Fitting a minibinder to a Pseudomonas DUF4376 protein

This site on a Pseudomonas DUF4376 domain-containing protein mixes aromatic side chains with acidic and basic ones. An 83-residue minibinder must cover the rings while finding partners for polar groups that it takes away from water. Every structure and verdict here comes from computation, not experiment.

Target sequence: MTDKYAVALGSGAVLPERENLILQAWGDVPVSHFQDEDVLNDCSFLDLKINKWEVNKQWSAQQESEPWIRMEILRGQALEDYLQNDGEMLRHATQHEALVVVELDEGGLDIDDFLLMRLISVFSERFKVYRFCDGYQEVHEEALASLPARNAVMERLVGCW

Starting binder: RRRRREFLDDRERREINAAVARESVERHLRAAAGDNPELRELARRLLARFEQLLEEHEGDARAALAEFVDEKDRELDEVRQRN

Each mutant is built on and compared with the reference, the best design so far, initially the starting binder. Edited residues belong to the binder, and the partners they touch belong to the target.

Q: V20 in helix 1 rests on W68. In helix 3, R62 contacts Q63 and hydrogen-bonds to the Q62 backbone, while L65 lies against W53. Is V20A/R62K/L65M a predicted gain or loss for binding?

A: Seemingly a large loss, with no reliable bound arrangement. Alanine may leave W68 poorly covered, but the three edits cannot be judged separately.

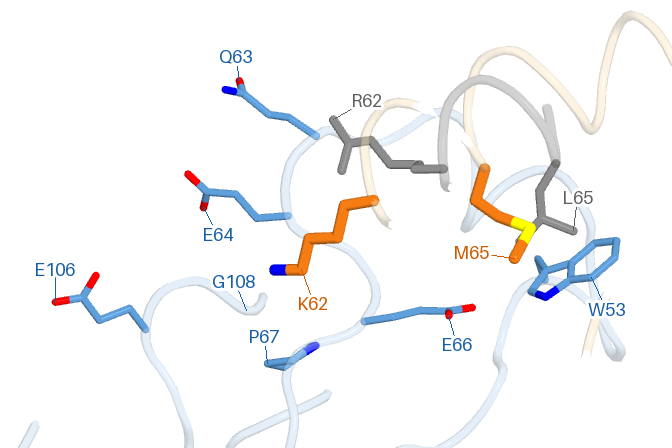
R62K and L65M near target W53, Q63 and E64, with old side chains gray, new ones orange and target residues blue. Throughout, dashed lines are the polar contacts of just the one model drawn; only those that persist from model to model count as bonds in the text.

Q: R62H alone replaces the arginine that reaches Q62 and Q63. Is this mutant predicted to bind more poorly than the reference?

A: Yes, more poorly. Histidine touches S60, Q62 and Q63 but misses the backbone hydrogen bond, perhaps for lack of reach. Elsewhere, binder S24 gains a hydrogen bond to W53 and H28 loses one to E54.

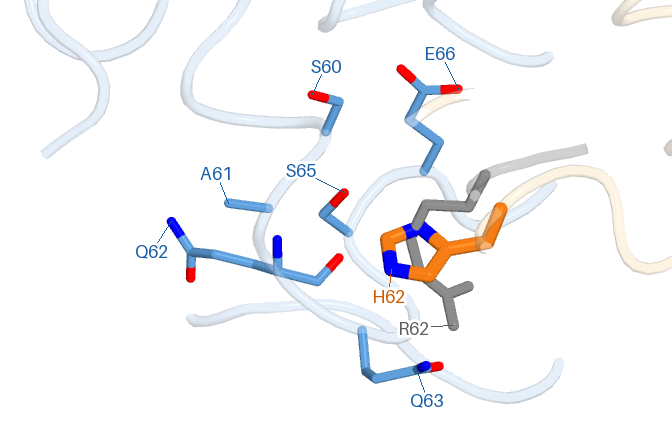
R62H beside target S60, Q62 and Q63.

Q: H28 in helix 1 touches W53 and E54, hydrogen-bonding to the latter. Would you expect H28N to loosen the binder's hold?

A: No, the predicted hold is about unchanged, and the reference stays. Asparagine keeps only the W53 contact, while binder R4 gains a salt bridge with E72. The hydrogen bond to E54 appears dispensable.

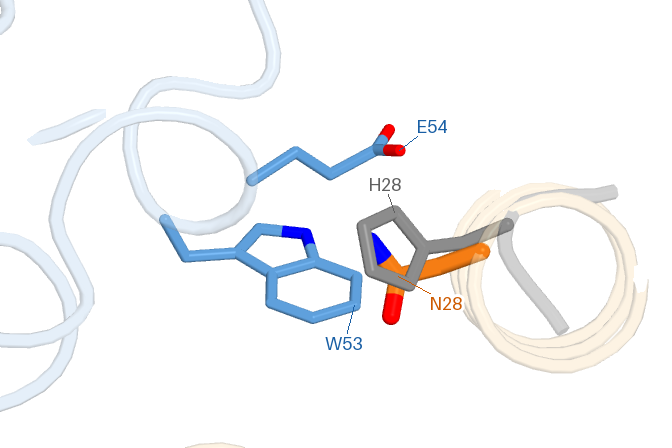
H28N beside target W53 and E54.

Q: R3 in the N-terminal loop has no steady partner, H28 meets W53 and E54, and D73 in helix 3 pairs with K57. What does R3K/H28R/D73N do to predicted binding?

A: It becomes much weaker, and the binder finds no convincing placement. Neutralizing D73 removes a charge pair, though the other edits may share the blame.

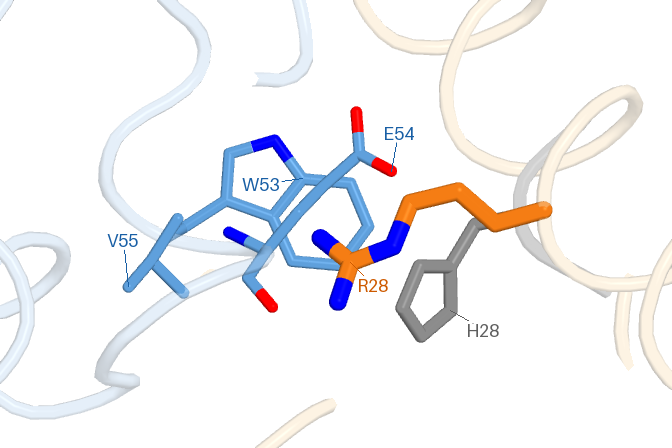
H28R laid onto the earlier pose, near target W53, E54 and V55.

Q: R62Y changes the arginine lying along Q62 and Q63. Which way does predicted binding move?

A: Sharply downward, leaving no dependable complex. Together with histidine, this suggests that a rigid ring suits this polar loop poorly.

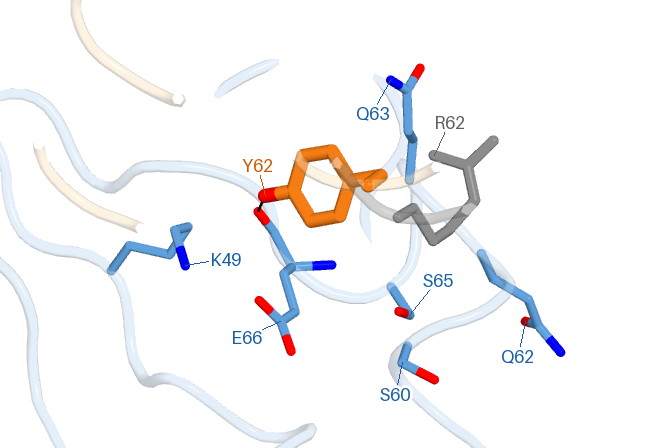
R62Y among target S60, Q62, Q63 and S65.

Q: D73T replaces the aspartate paired with K57. Is that a gain or a loss in the model?

A: Apparently a loss. Threonine has no steady partner, and binder D70 also lets go of K57. New contacts from S24 to W53 and V69 to S60 do not compensate, so the lysine probably favors a negative charge here.

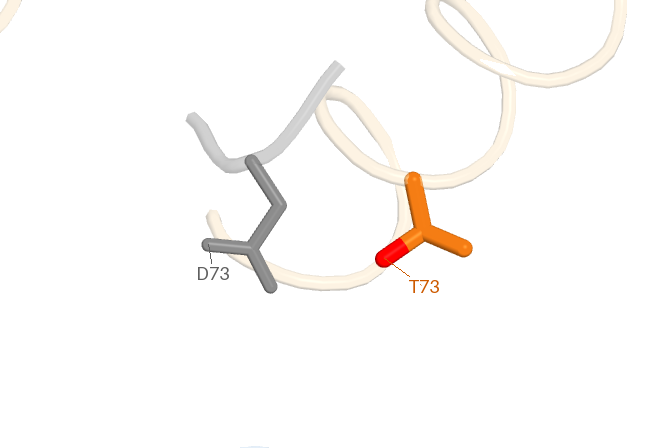
D73T, with the old binder laid onto the new pose and no target residue close enough to draw.

Q: N17 in helix 1 hydrogen-bonds to K49 and W68. Is N17A a poorer binder by prediction?

A: Yes, far poorer, with no settled position on the target. Alanine's methyl group can make neither bond, so the amide likely helps align the helix.

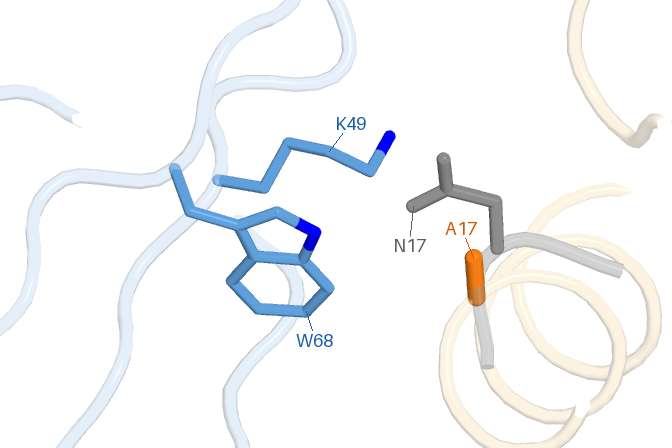
N17A beside target K49 and W68.

Q: R4 in the N-terminal loop sits near another positive charge, R70. Would you expect R4L to loosen the hold?

A: Yes, the predicted hold loosens greatly, and the placement becomes uncertain. The reference's contacts do not explain this, since removing repulsion should help. The H28N mutant offers a clue: this arginine can also reach E72, and leucine cannot form that salt bridge.

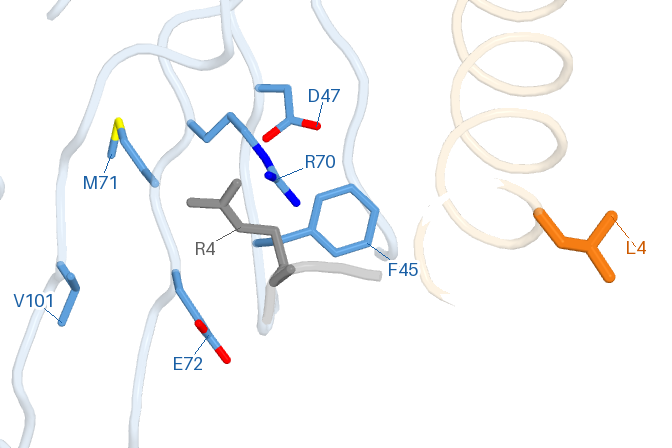
R4L laid onto the earlier pose, near target F45, R70 and E72.

Q: R13 in helix 1 forms a salt bridge with D105. What consequence does R13W have for modelled binding?

A: It becomes stronger, and this mutant is the new reference. Tryptophan settles against F34 and W68, and burying that aromatic surface probably outweighs the lost charge pair. Meanwhile binder E6 approaches the like-charged E72, and R62 leaves Q63.

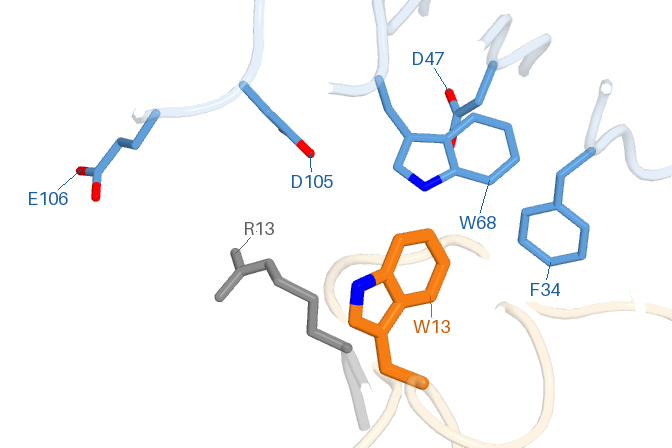
R13W near target F34, W68 and D105.

Q: In this reference, R4 lies on F45 and pairs with E72, its neighbor R5 lies against R70 and pairs with D105, and D70 in helix 3 pairs with K57. Where does R4Q/R5Y/D70W take predicted binding?

A: Far downward, with no credible complex. Each edit removes a salt bridge, a plausible combined cause.

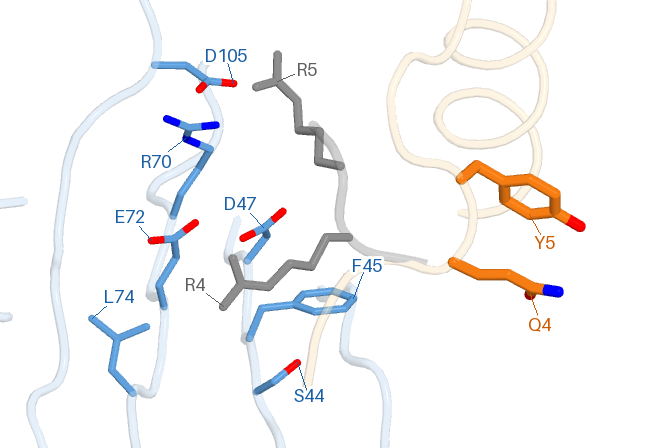
R4Q and R5Y laid onto the earlier pose, near target F45, R70, E72 and D105.

Q: In the loop, R2 touches F34 and hydrogen-bonds to the Q35 backbone, and E6 pairs with R70 near E72. A66 in helix 3 grazes S60. Is R2K/E6D/A66I a predicted gain or loss?

A: Seemingly a loss. K2 touches D36 instead, and the shorter D6 loses R70 while staying near the repelling E72. I66 still only brushes S60. The loop changes look likelier to be responsible, but none is tested alone.

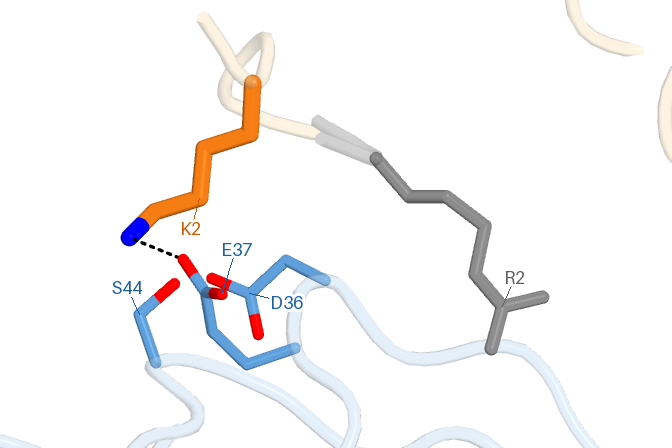
R2K near target D36, E37 and S44, with the old binder laid onto the new pose.

Q: R27 in helix 1 pairs with E54. Is R27E expected to bind more poorly than the reference?

A: Yes, much more poorly. The glutamate finds no lasting contact, probably because reversing the charge turns attraction to E54 into repulsion.

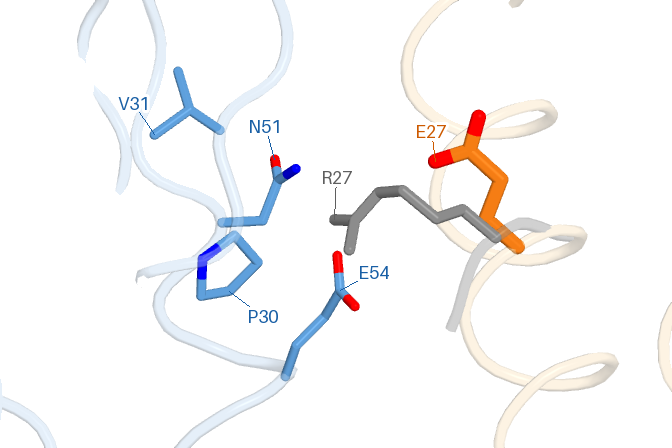
R27E near target P30, N51 and E54.

Q: H28 meets W53 and hydrogen-bonds to E54, R62 now hydrogen-bonds to S65, and R82 in helix 3 has no steady partner. Would you expect H28F/R62Q/R82A to loosen the hold?

A: No, the predicted hold tightens, and all three edits join the reference. F28 lies against W53 and E54, binder Q62 touches Q63, and A82 stays free. Binder S24 gains hydrogen bonds to W53 and E54 and R4 packs against E72, although D70 loses K57. Phenylalanine may cover the tryptophan better, but no single edit can claim the credit.

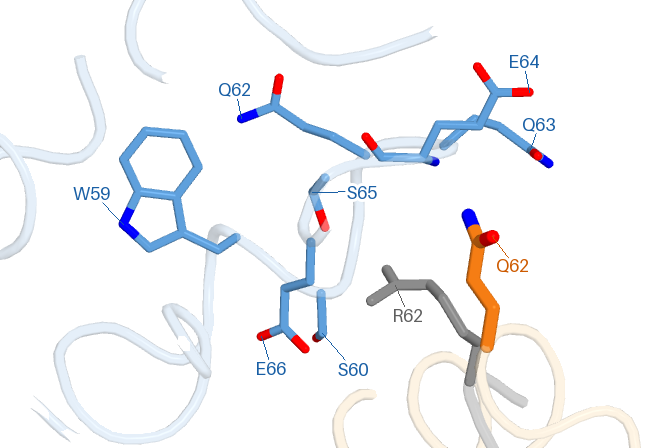
R62Q near target Q62, Q63 and S65.

Q: In helix 1, V20 rests on W68 and V25 on W53, while binder Q62 touches Q63. How does V20F/V25Y/Q62M affect computed binding?

A: It becomes much weaker, with no trustworthy fit. Large rings may crowd the tryptophans where valines sat comfortably, though methionine could also contribute.

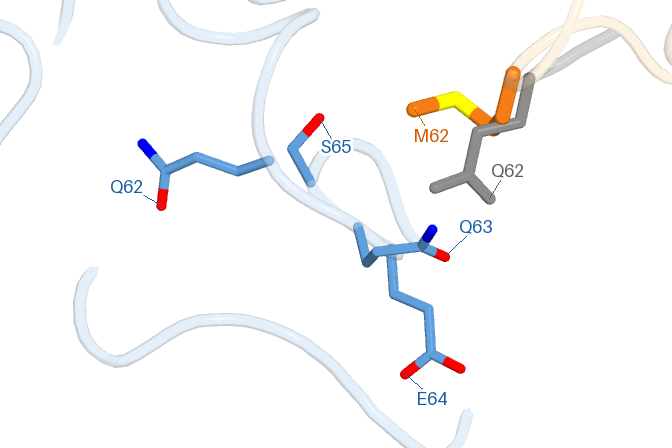
Q62M laid onto the earlier pose, near target Q62, Q63 and E64.

Q: R3 skims F34 and F45, I16 in helix 1 lies on F34, and L65 spans W53 and S60. In which direction does R3S/I16V/L65V move predicted binding?

A: Downward. S3 hydrogen-bonds to E72 and V16 keeps F34, but V65 reaches only W53. Binder R1 also loses D36 and E37, and R2 loses F34. Either the disturbed loop or the thinner packing could be responsible.

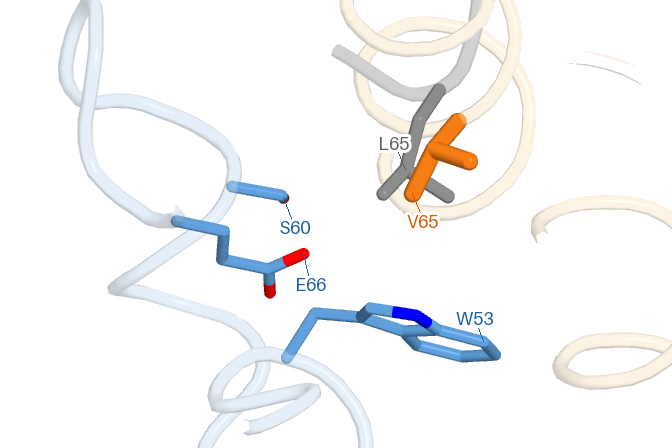
L65V, one of the three edits, near target W53, S60 and E66.

Q: L65V alone shortens the side chain spanning W53 and S60. Does the model see a gain or a loss?

A: Evidently a loss, so this edit is costly by itself. Valine again keeps W53 but misses S60, and binder R80 loses its hydrogen bond to the E54 backbone. Leucine's extra reach seems useful.

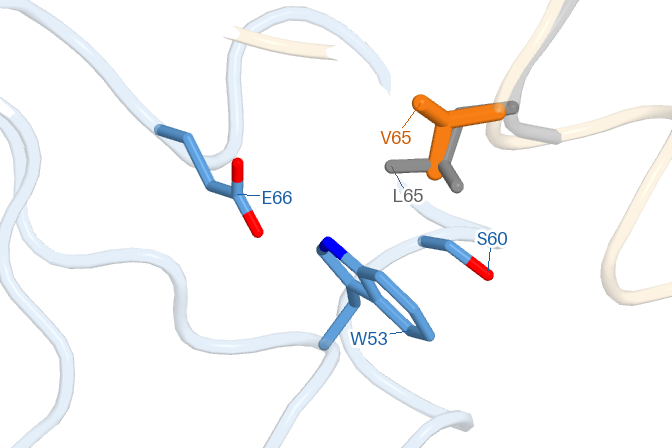
L65V alone, near target W53, S60 and E66.

Q: R1 at the loop's tip pairs with D36 and E37. In helix 1, S24 hydrogen-bonds to W53 and E54, and R27 pairs with E54. Is R1H/S24R/R27K a poorer predicted binder?

A: Yes, far poorer, and no clear binding mode emerges. Histidine is mostly neutral, and arginine may overfill the serine's place, but the causes are not separated.

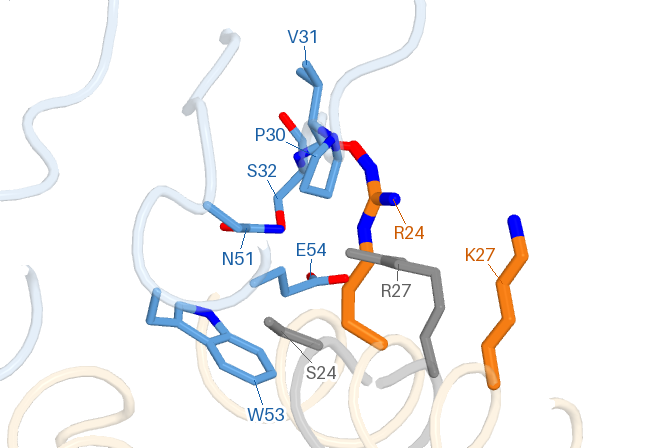
S24R and R27K near target N51, W53 and E54.

The best design carries R13W/H28F/R62Q/R82A. It is predicted to bind far better than the start, with a confidently modelled interface.

Final binder: RRRRREFLDDREWREINAAVARESVERFLRAAAGDNPELRELARRLLARFEQLLEEHEGDAQAALAEFVDEKDRELDEVRQAN

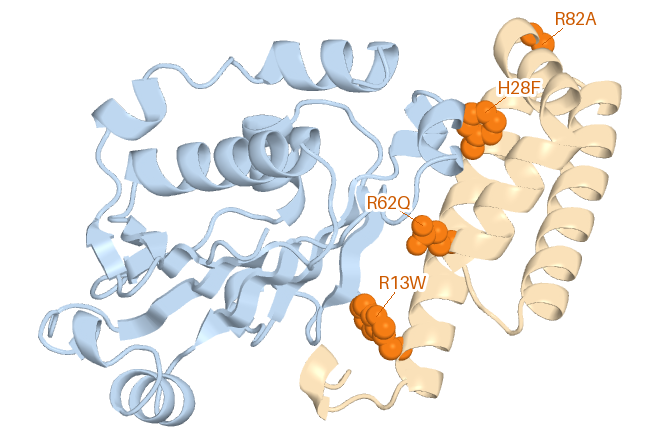
The final complex, with the target pale blue, the binder pale orange and side chains that differ from the start as orange spheres.

The predictions favor nonpolar cover for the target's rings, especially tryptophan at binder position 13 against F34 and W68, and leucine at 65 against W53 and S60. Valines at 20 and 25 and phenylalanine at 28 extend that cover, though their evidence comes from combined edits.

Around this core, they favor binder N17 bonding to W68, arginines at 4 and 27 facing E72 and E54, and aspartate at 73 facing K57. Less certainly, they support a small hydrogen-bonding residue at 24, glutamine at 62, and keeping the loop's other charges. They argue against rings at 62, shortening 17 or 65, and removing or reversing the charges at 4, 27 and 73.